# Nanobody mutants against a bacterial nucleotidyltransferase family protein

The target was a nucleotidyltransferase family protein from bacteria.

Target sequence: MNPDFIKILEILTNHNVKFFVTGGVSAVIQGAPITTFDLDIVHERSEKNLYNLFDALREIGAFYRTRTDIKIFPELSALGGAGHHLLMTKFGPLNVLGSIGNRREFKDFDSETEPIQLEAYSIKVHTLRSLIQVKEEIGAEKDKAVLPILRRTLEESKK

Starting nanobody, numbered sequentially along the chain: QWQLVESGGGLVQAGGSLRLSCTASGFTFSKFMFGWYRQTAGNEREWVAFISNGGDTYYADSVKGRFTISRDNAKNTVYLQMNSLKPEDTAVYYCAAKDDGIPDIPIYWGQGTPVTVSS

Modelled complex:
């Protein structure tokens, strides 16, 4: 795992952003033997949290990484939607997700996330069971190789 | 079928330079982020450098100022220019690609190219 993802999580936490970690980093935190490329978070979309997130994203120098001509900082109104924001930051690539799976958002994962201690910070993390379920619902061909790894990791964690 | 092919590895003396290349096929190249990772025997792969879809770069502290990642979308090729090489840079270097699907865990890997830096 890129160690600078911890710096992103620290800054988000210091800004009181409500979010949970999903994707590859959530799986690695829970023991999956995989390599991570980017950090995925699902953010709560209340007005107060959007301002907190906006300020945190400004501090880490976030901009959309898919544009080649200009650097565009994510707008507050766009962060309020269900869309996916593919960003580059001072600390590496960050994906800010208004929803995942079948349009499920932060509030839909209360029982499908758990707090996990990372250094000095308590971070909400997408459970392996729920992550596997989301990937099975999507059914993407690219996930065929990773699902057995995640299922094995989940099975091993039950001891 | 997708493919990532690394080249440019070899033996070099400390203080020297190498340029690694990674040619991609079977991808829509402009939609992918690319990275370089390295691995020594008995250790996990270590992230080295990353380049976004849009060409923005990010480096591990251990290589910052010495290594430069770049991409040429017209040639479907990613480069790693490695300058001021140290014995600690000795590793097998892997090209990696990831699309912008979310949440996406799979990474596509090349076969690796060995780099040896002698003192």
């Amino acid at each position: 795992m890129n160690p600078d993802f911890i710096k992103i999580l620290e800054i988000l936490t210091n800004h009181n952003v409500k979010f949970f970690v999903t994707g590859g980093v959530s799986a690695v935190i829970q023991g999956a033997p995989i390599t991570t490329f980017d950090l995925d978070i699902v953010h709560e979309r209340s007005e107060k949290n959007l301002y907190n997130l906006f300020d945190a994203l400004r501090e880490i120098g976030a901009f959309y990484r898919t544009r080649t001509d200009i650097k565009i900082f994510p707008e507050l109104s766009a962060l309020g939607g269900a869309g996916h924001h593919l960003l580059m930051t001072k600390f590496g690539p960050l994906n800010v997700l208004g929803s995942i799976g079948n349009r499920r958002e932060f509030k839909d994962f209360d029982s499908e996330t758990e707090p996990i201690q990372l250094e000095a910070y308590s971070i909400k993390v997408h459970t392996l069971r729920s992550l596997i379920q989301v990937k099975e619902e999507i059914g993407a061909e690219k996930d065929k190789a990773v699902l057995p790894i995640l299922r094995r990791t989940l099975e091993e964690s039950k001891k | 079928q997708w493919q990532l092919v690394e080249s440019g590895g070899g033996l070099v003396q400390a203080g020297g330079s190498l340029r690694l290349s990674c040619t991609a096929s079977g991808f829509t190249f402009s939609k992918f982020m690319f990275g370089w990772y390295r691995q020594t025997a008995g250790n996990e792969r270590e992230w080295v450098a990353f380049i976004s879809n849009g060409g923005d770069t990010y480096y591990a502290d251990s290589v910052k100022g010495r290594f430069t990642i770049s991409r040429d979308n017209a040639k479907n090729t990613v480069y790693l220019q490695m300058n001021s090489l140290k014995p600690e840079d000795t590793a097998v270097y892997y090209c990696a690609a990831k699309d912008d699907g979310i949440p996406d865990i799979p990474i596509y890997w090349g076969q690796g190219t060995p780099v040896t830096v002698s003192s």

Every structure and binding effect described here was computed, not measured.

## Y to L at position 58

This mutant was predicted to associate far more readily than the starting design, and was carried forward. In CDR2, Y58 had hydrogen-bonded to target D4 and touched target M88, K90, F91 and G92. Leucine kept only the M88 contact. A compact hydrophobic residue may suit that methionine, but the lost contacts do not explain the gain.

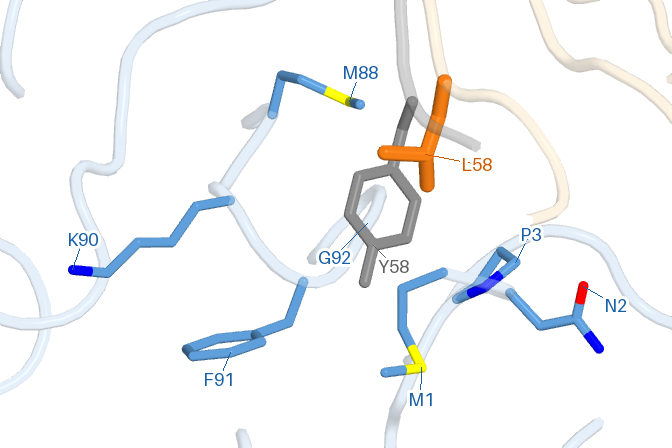
Y to L at position 58 near target M88, K90, F91 and G92, with the old side chain gray, the new one orange and target residues blue. The close-ups each come from a single predicted structure, whose polar contacts are dashed; the text follows the consensus of the predictions, so the two can differ.

## G to Y at position 35 and D to G at position 100

The pair gave a far worse predicted binder than the best design so far, and was dropped. G35 in CDR1 had grazed target F37, while D100 in CDR3 had rested against target L86. The mutant could not be placed reliably. Tyrosine may have crowded the interface, or glycine may have loosened CDR3.

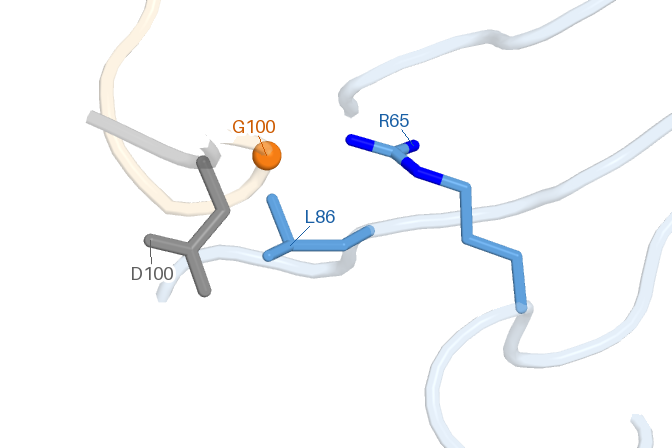
D to G at position 100, overlaid on the earlier pose, with target R65 and L86.

## S to G at position 52 and D to T at position 99

Applied to the best design so far, these replacements strongly disfavored predicted binding and were discarded. S52 in CDR2 had leaned on target R65, whereas glycine only brushed target M88. In CDR3, neutral threonine gave up D99's salt bridge to target K142, and binder D104 lost its bridge to that lysine too. Either replacement could have been responsible.

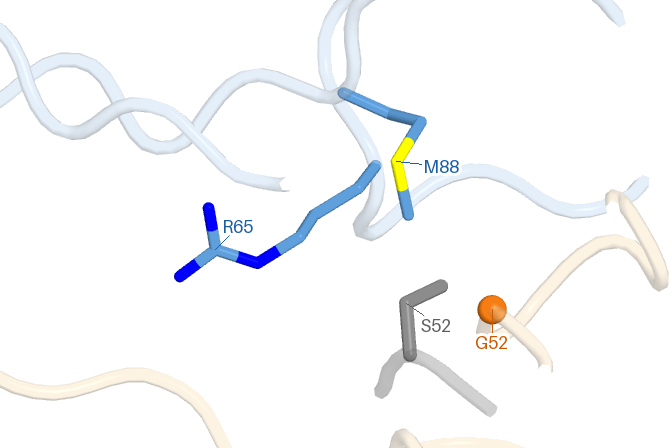
S to G at position 52, with target R65 and M88.

## F to M at position 50 and P to S at position 103

These changes within the binding region weighed heavily against modelled binding and were not kept. F50 in CDR2 had met a hydrophobic patch of target F37, M88 and P93, and the backbone of P103 in CDR3 had hydrogen-bonded to target K135. No trustworthy pose emerged, perhaps because two rigid residues had given way to flexible ones.

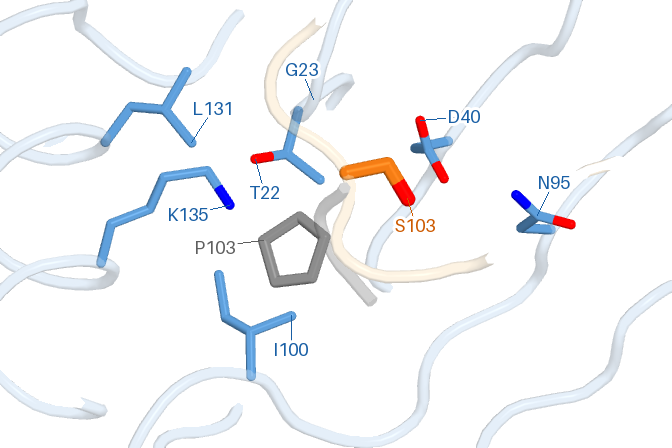
P to S at position 103, with target D40, N95 and K135.

## D to F at position 56

The predicted hold on the target was looser, so the best design so far stood. D56 in CDR2 had touched target F63 and formed a salt bridge with target K71. Phenylalanine contacted both, plus target T68 and D69, but could not pair charges. Elsewhere some contacts formed, while binder F50 left target M88 and binder D100 and I102 left target L86. Those losses may have outweighed the new packing.

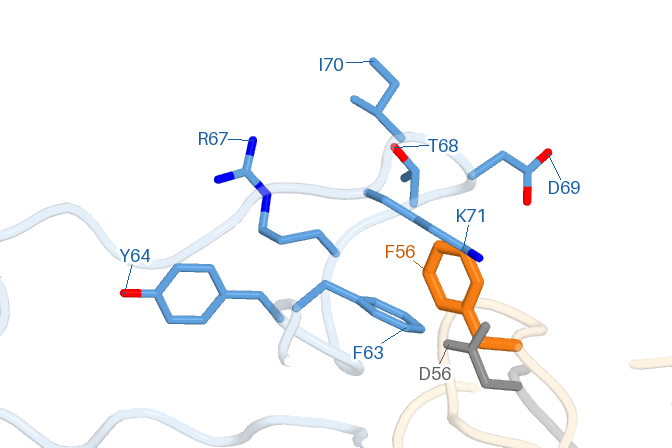
D to F at position 56, with target F63, T68, D69 and K71.

## Y to H at position 59

This mutant was predicted to associate about as readily as the best design so far, and tyrosine stayed. Neither residue at this CDR2 position made lasting contact with the target, which probably explains the indifference.

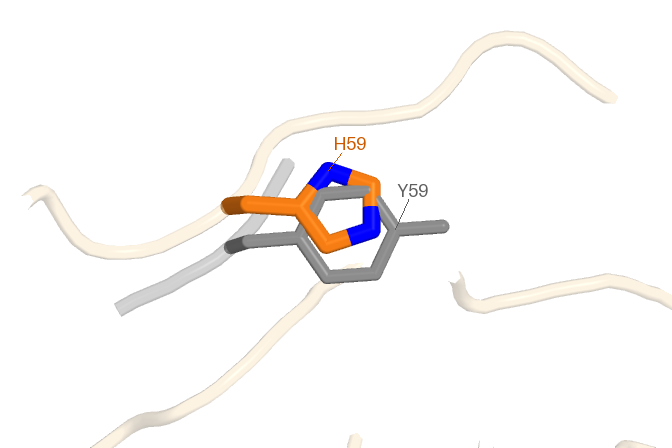
Y to H at position 59, with no target residue near enough to draw.

## G to L at position 54

Leucine made a worse predicted binder and was set aside. G54 in CDR2 had shared a backbone-to-backbone hydrogen bond with target R65. Leucine instead lay against target R65, R67 and T68, and the pose moved. Binder S52 lost target R65, and binder D99 lost its salt bridge to target K142, although CDR3 gained other polar contacts. Glycine's small size may be what lets the two backbones meet.

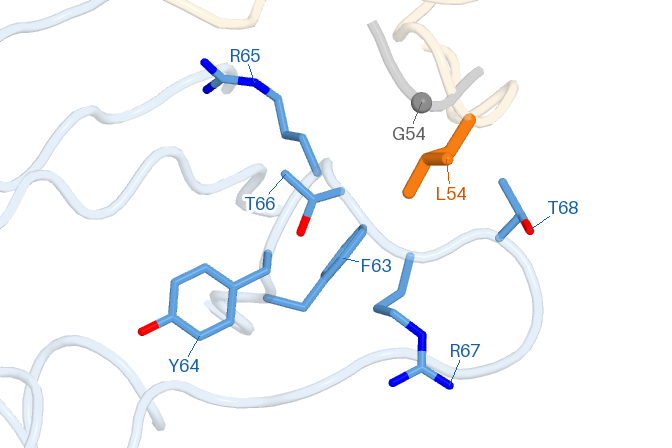
G to L at position 54, with target R65, R67 and T68.

## I to T at position 107

Introduced into the best design so far, threonine disfavored computed binding and was not retained. I107 in CDR3 had covered target T35, T36 and F37, while the smaller, more polar threonine hardly reached target F37. The binder shifted, breaking the bond between its G54 and target R65 and the bridge between its D99 and target K142. Isoleucine's hydrophobic bulk probably helped seat the nanobody.

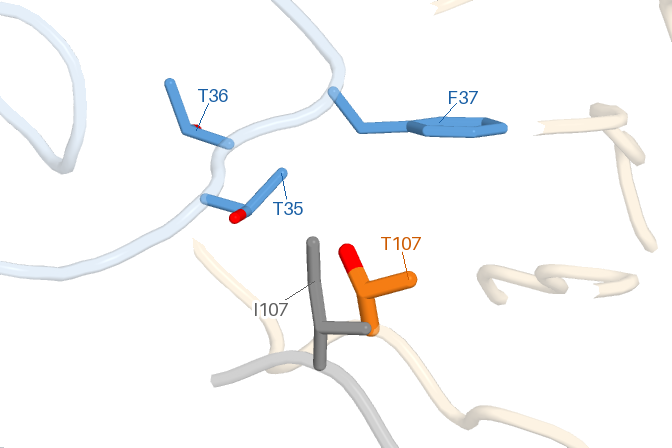
I to T at position 107, with target T35, T36 and F37.

## N to S at position 53

This replacement in CDR2 strongly favored predicted binding, and the mutant became the best design so far. Asparagine had only skimmed target R65, and serine was just as lightly engaged with target R65 and T66. The pose changed, however: binder S52 gained a hydrogen bond to the backbone of target R65, and binder F50 reached target P3.

The benefit may therefore have been indirect. It came despite some lost packing and a closer approach between the positive charges of binder K98 and target R65.

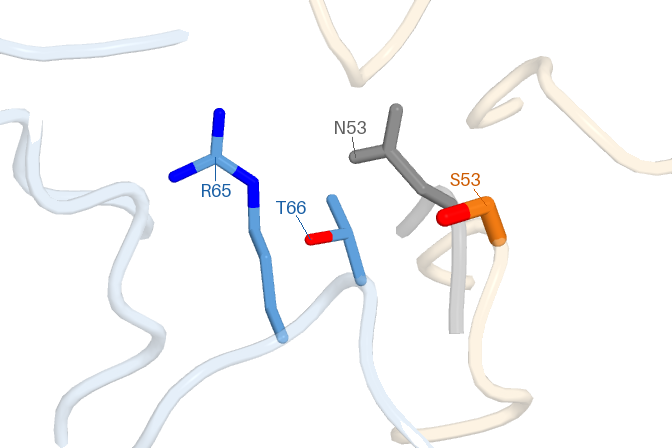
N to S at position 53, with target R65 and T66.

## S to R at position 52

The modelled hold became far looser than that of the best design so far, so serine stayed. S52 had nestled against target R65 and hydrogen-bonded to its backbone. The mutant had no dependable pose, but a long, positive side chain would plausibly both crowd this spot and repel the target's arginine.

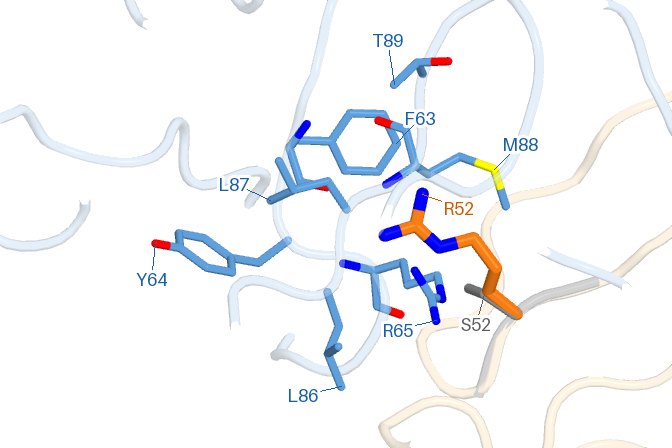
S to R at position 52, overlaid on the earlier pose, with target F63, R65, L86 and M88.

## D to K at position 100

The lysine mutant was predicted to associate far less readily than the best design so far, and was dropped. By this stage, binder D100 lay against target R65 and T66 and formed a salt bridge with the arginine. Reversing the charge probably turned attraction into repulsion, though the mutant's placement was too uncertain to show this.

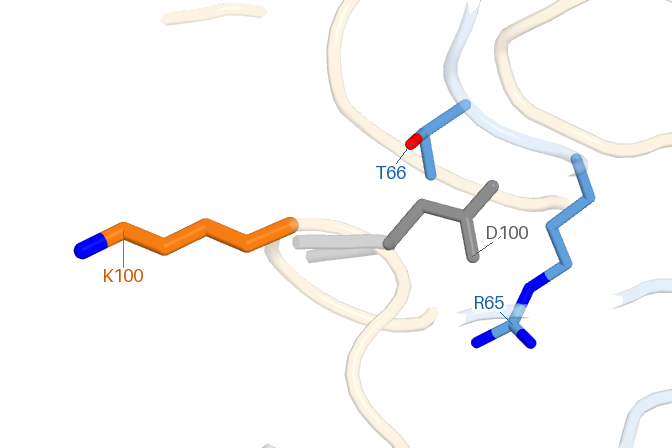
D to K at position 100, overlaid on the earlier pose, with target R65 and T66.

## A to M at position 97

The result was a far worse predicted binder, and the best design so far kept alanine. A97, at the base of CDR3, had made only glancing contact with target F37, and the mutant found no convincing pose. So slight a contact explains little, although methionine may have lacked room.

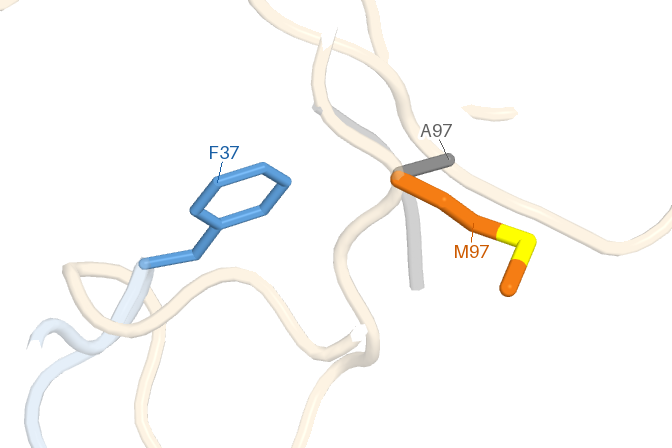
A to M at position 97, overlaid on the earlier pose, with target F37.

## D to F at position 56 and I to A at position 105

Applied together to the best design so far, these favored predicted binding, and both were carried forward. F56 exchanged the salt bridge to target K71 for packing against target F63, R65 and K71, whose ring and long side chains can accommodate an aromatic neighbor. In CDR3, I105 had pressed on target K142, which alanine scarcely touched.

F56 alone had lowered predicted binding before S53 was present. The difference could reflect that new background, A105 or both, so neither replacement earns the credit alone.

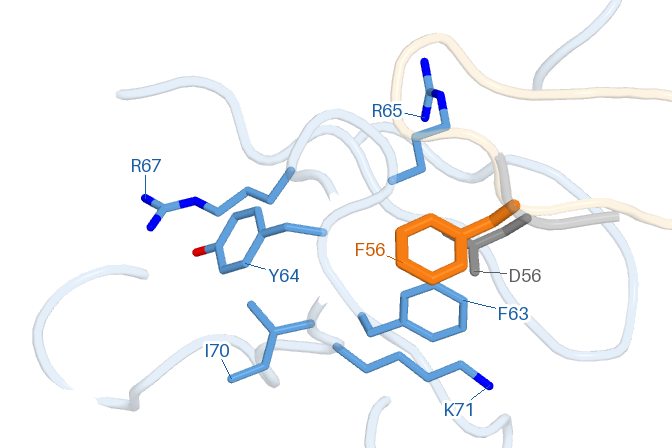
D to F at position 56, with target F63, R65 and K71.

## A to Q at position 96

This change at the start of CDR3 disfavored modelled binding relative to the best design so far, and was rejected. Both residues contacted target F37, but with glutamine, the binder's framework Y37 lost target T35 and F37, and binder I107 lost target T35. The longer polar side chain may have pushed its neighbors off this loop.

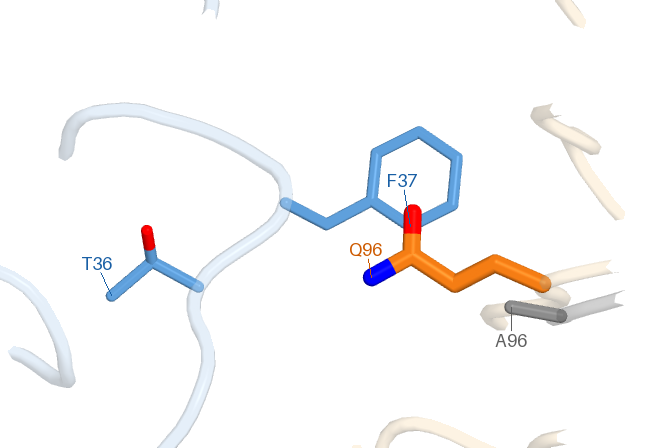
A to Q at position 96, with target T36 and F37.

## P to E at position 106

The predicted hold was about as tight as before, and the best design so far was unchanged. P106 in CDR3 had rested on target K142. Glutamate kept that contact and added target A145, but formed no salt bridge. Binder L58 gained packing while binder I107 lost some, so the effects may have cancelled.

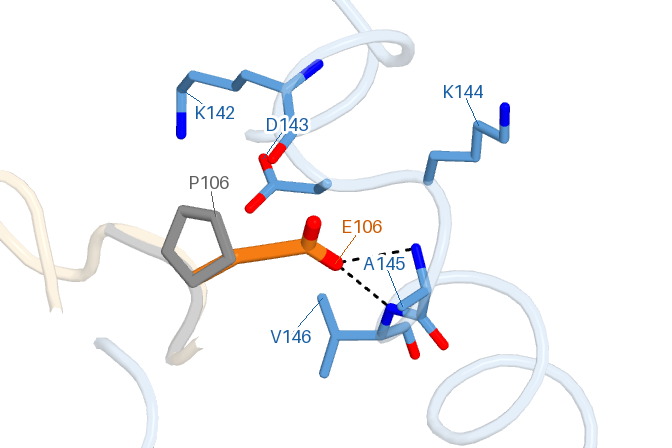
P to E at position 106, with target K142 and A145.

## P to D at position 106

This mutant was expected to associate about as readily as the best design so far, so proline remained. Like proline, aspartate touched target K142, but it also brought a negative charge near target D143. Neither acid appeared to profit from the nearby lysine.

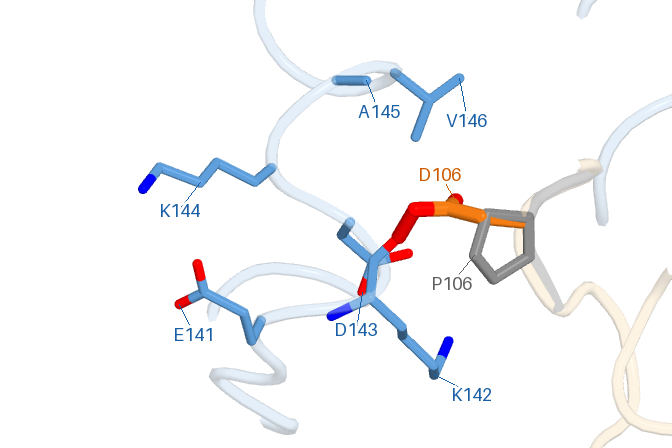
P to D at position 106, with target K142 and D143.

## The final design and what the target wants

The overall best carried S53, F56, L58 and A105, and was predicted to bind far better than the start, with a confidently modelled interface.

Final sequence: QWQLVESGGGLVQAGGSLRLSCTASGFTFSKFMFGWYRQTAGNEREWVAFISSGGFTLYADSVKGRFTISRDNAKNTVYLQMNSLKPEDTAVYYCAAKDDGIPDAPIYWGQGTPVTVSS

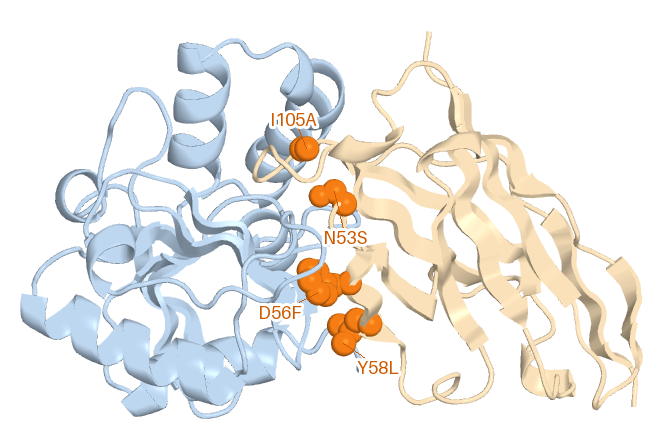
The final complex, with the target pale blue, the binder pale orange and side chains that differ from the start as orange spheres.

Around target R65, the predictions favor small CDR2 residues and a complementary charge. Binder S52 and G54 hydrogen-bonded to the target backbone, S53 sat beside them, and D100 supplied a salt bridge. Nearby, they favor leucine over tyrosine at binder position 58, and support F56 only in the company of S53 and A105.

Against target T35 to F37, they favor hydrophobic and aromatic packing, provided by binder M33, Y37, F50, A96, I107 and W109. Binder K98 paired with target D38, and binder D104 with target K135, while binder P103 lay on target H84, L86 and L97. Of these, only positions 96 and 107 were tested individually.

Binder positions 59 and 106 tolerated the replacements tried. The predictions argue against extra bulk at binder positions 54, 96 and 97, a long positive side chain at 52 or 100, and a smaller polar one at 107.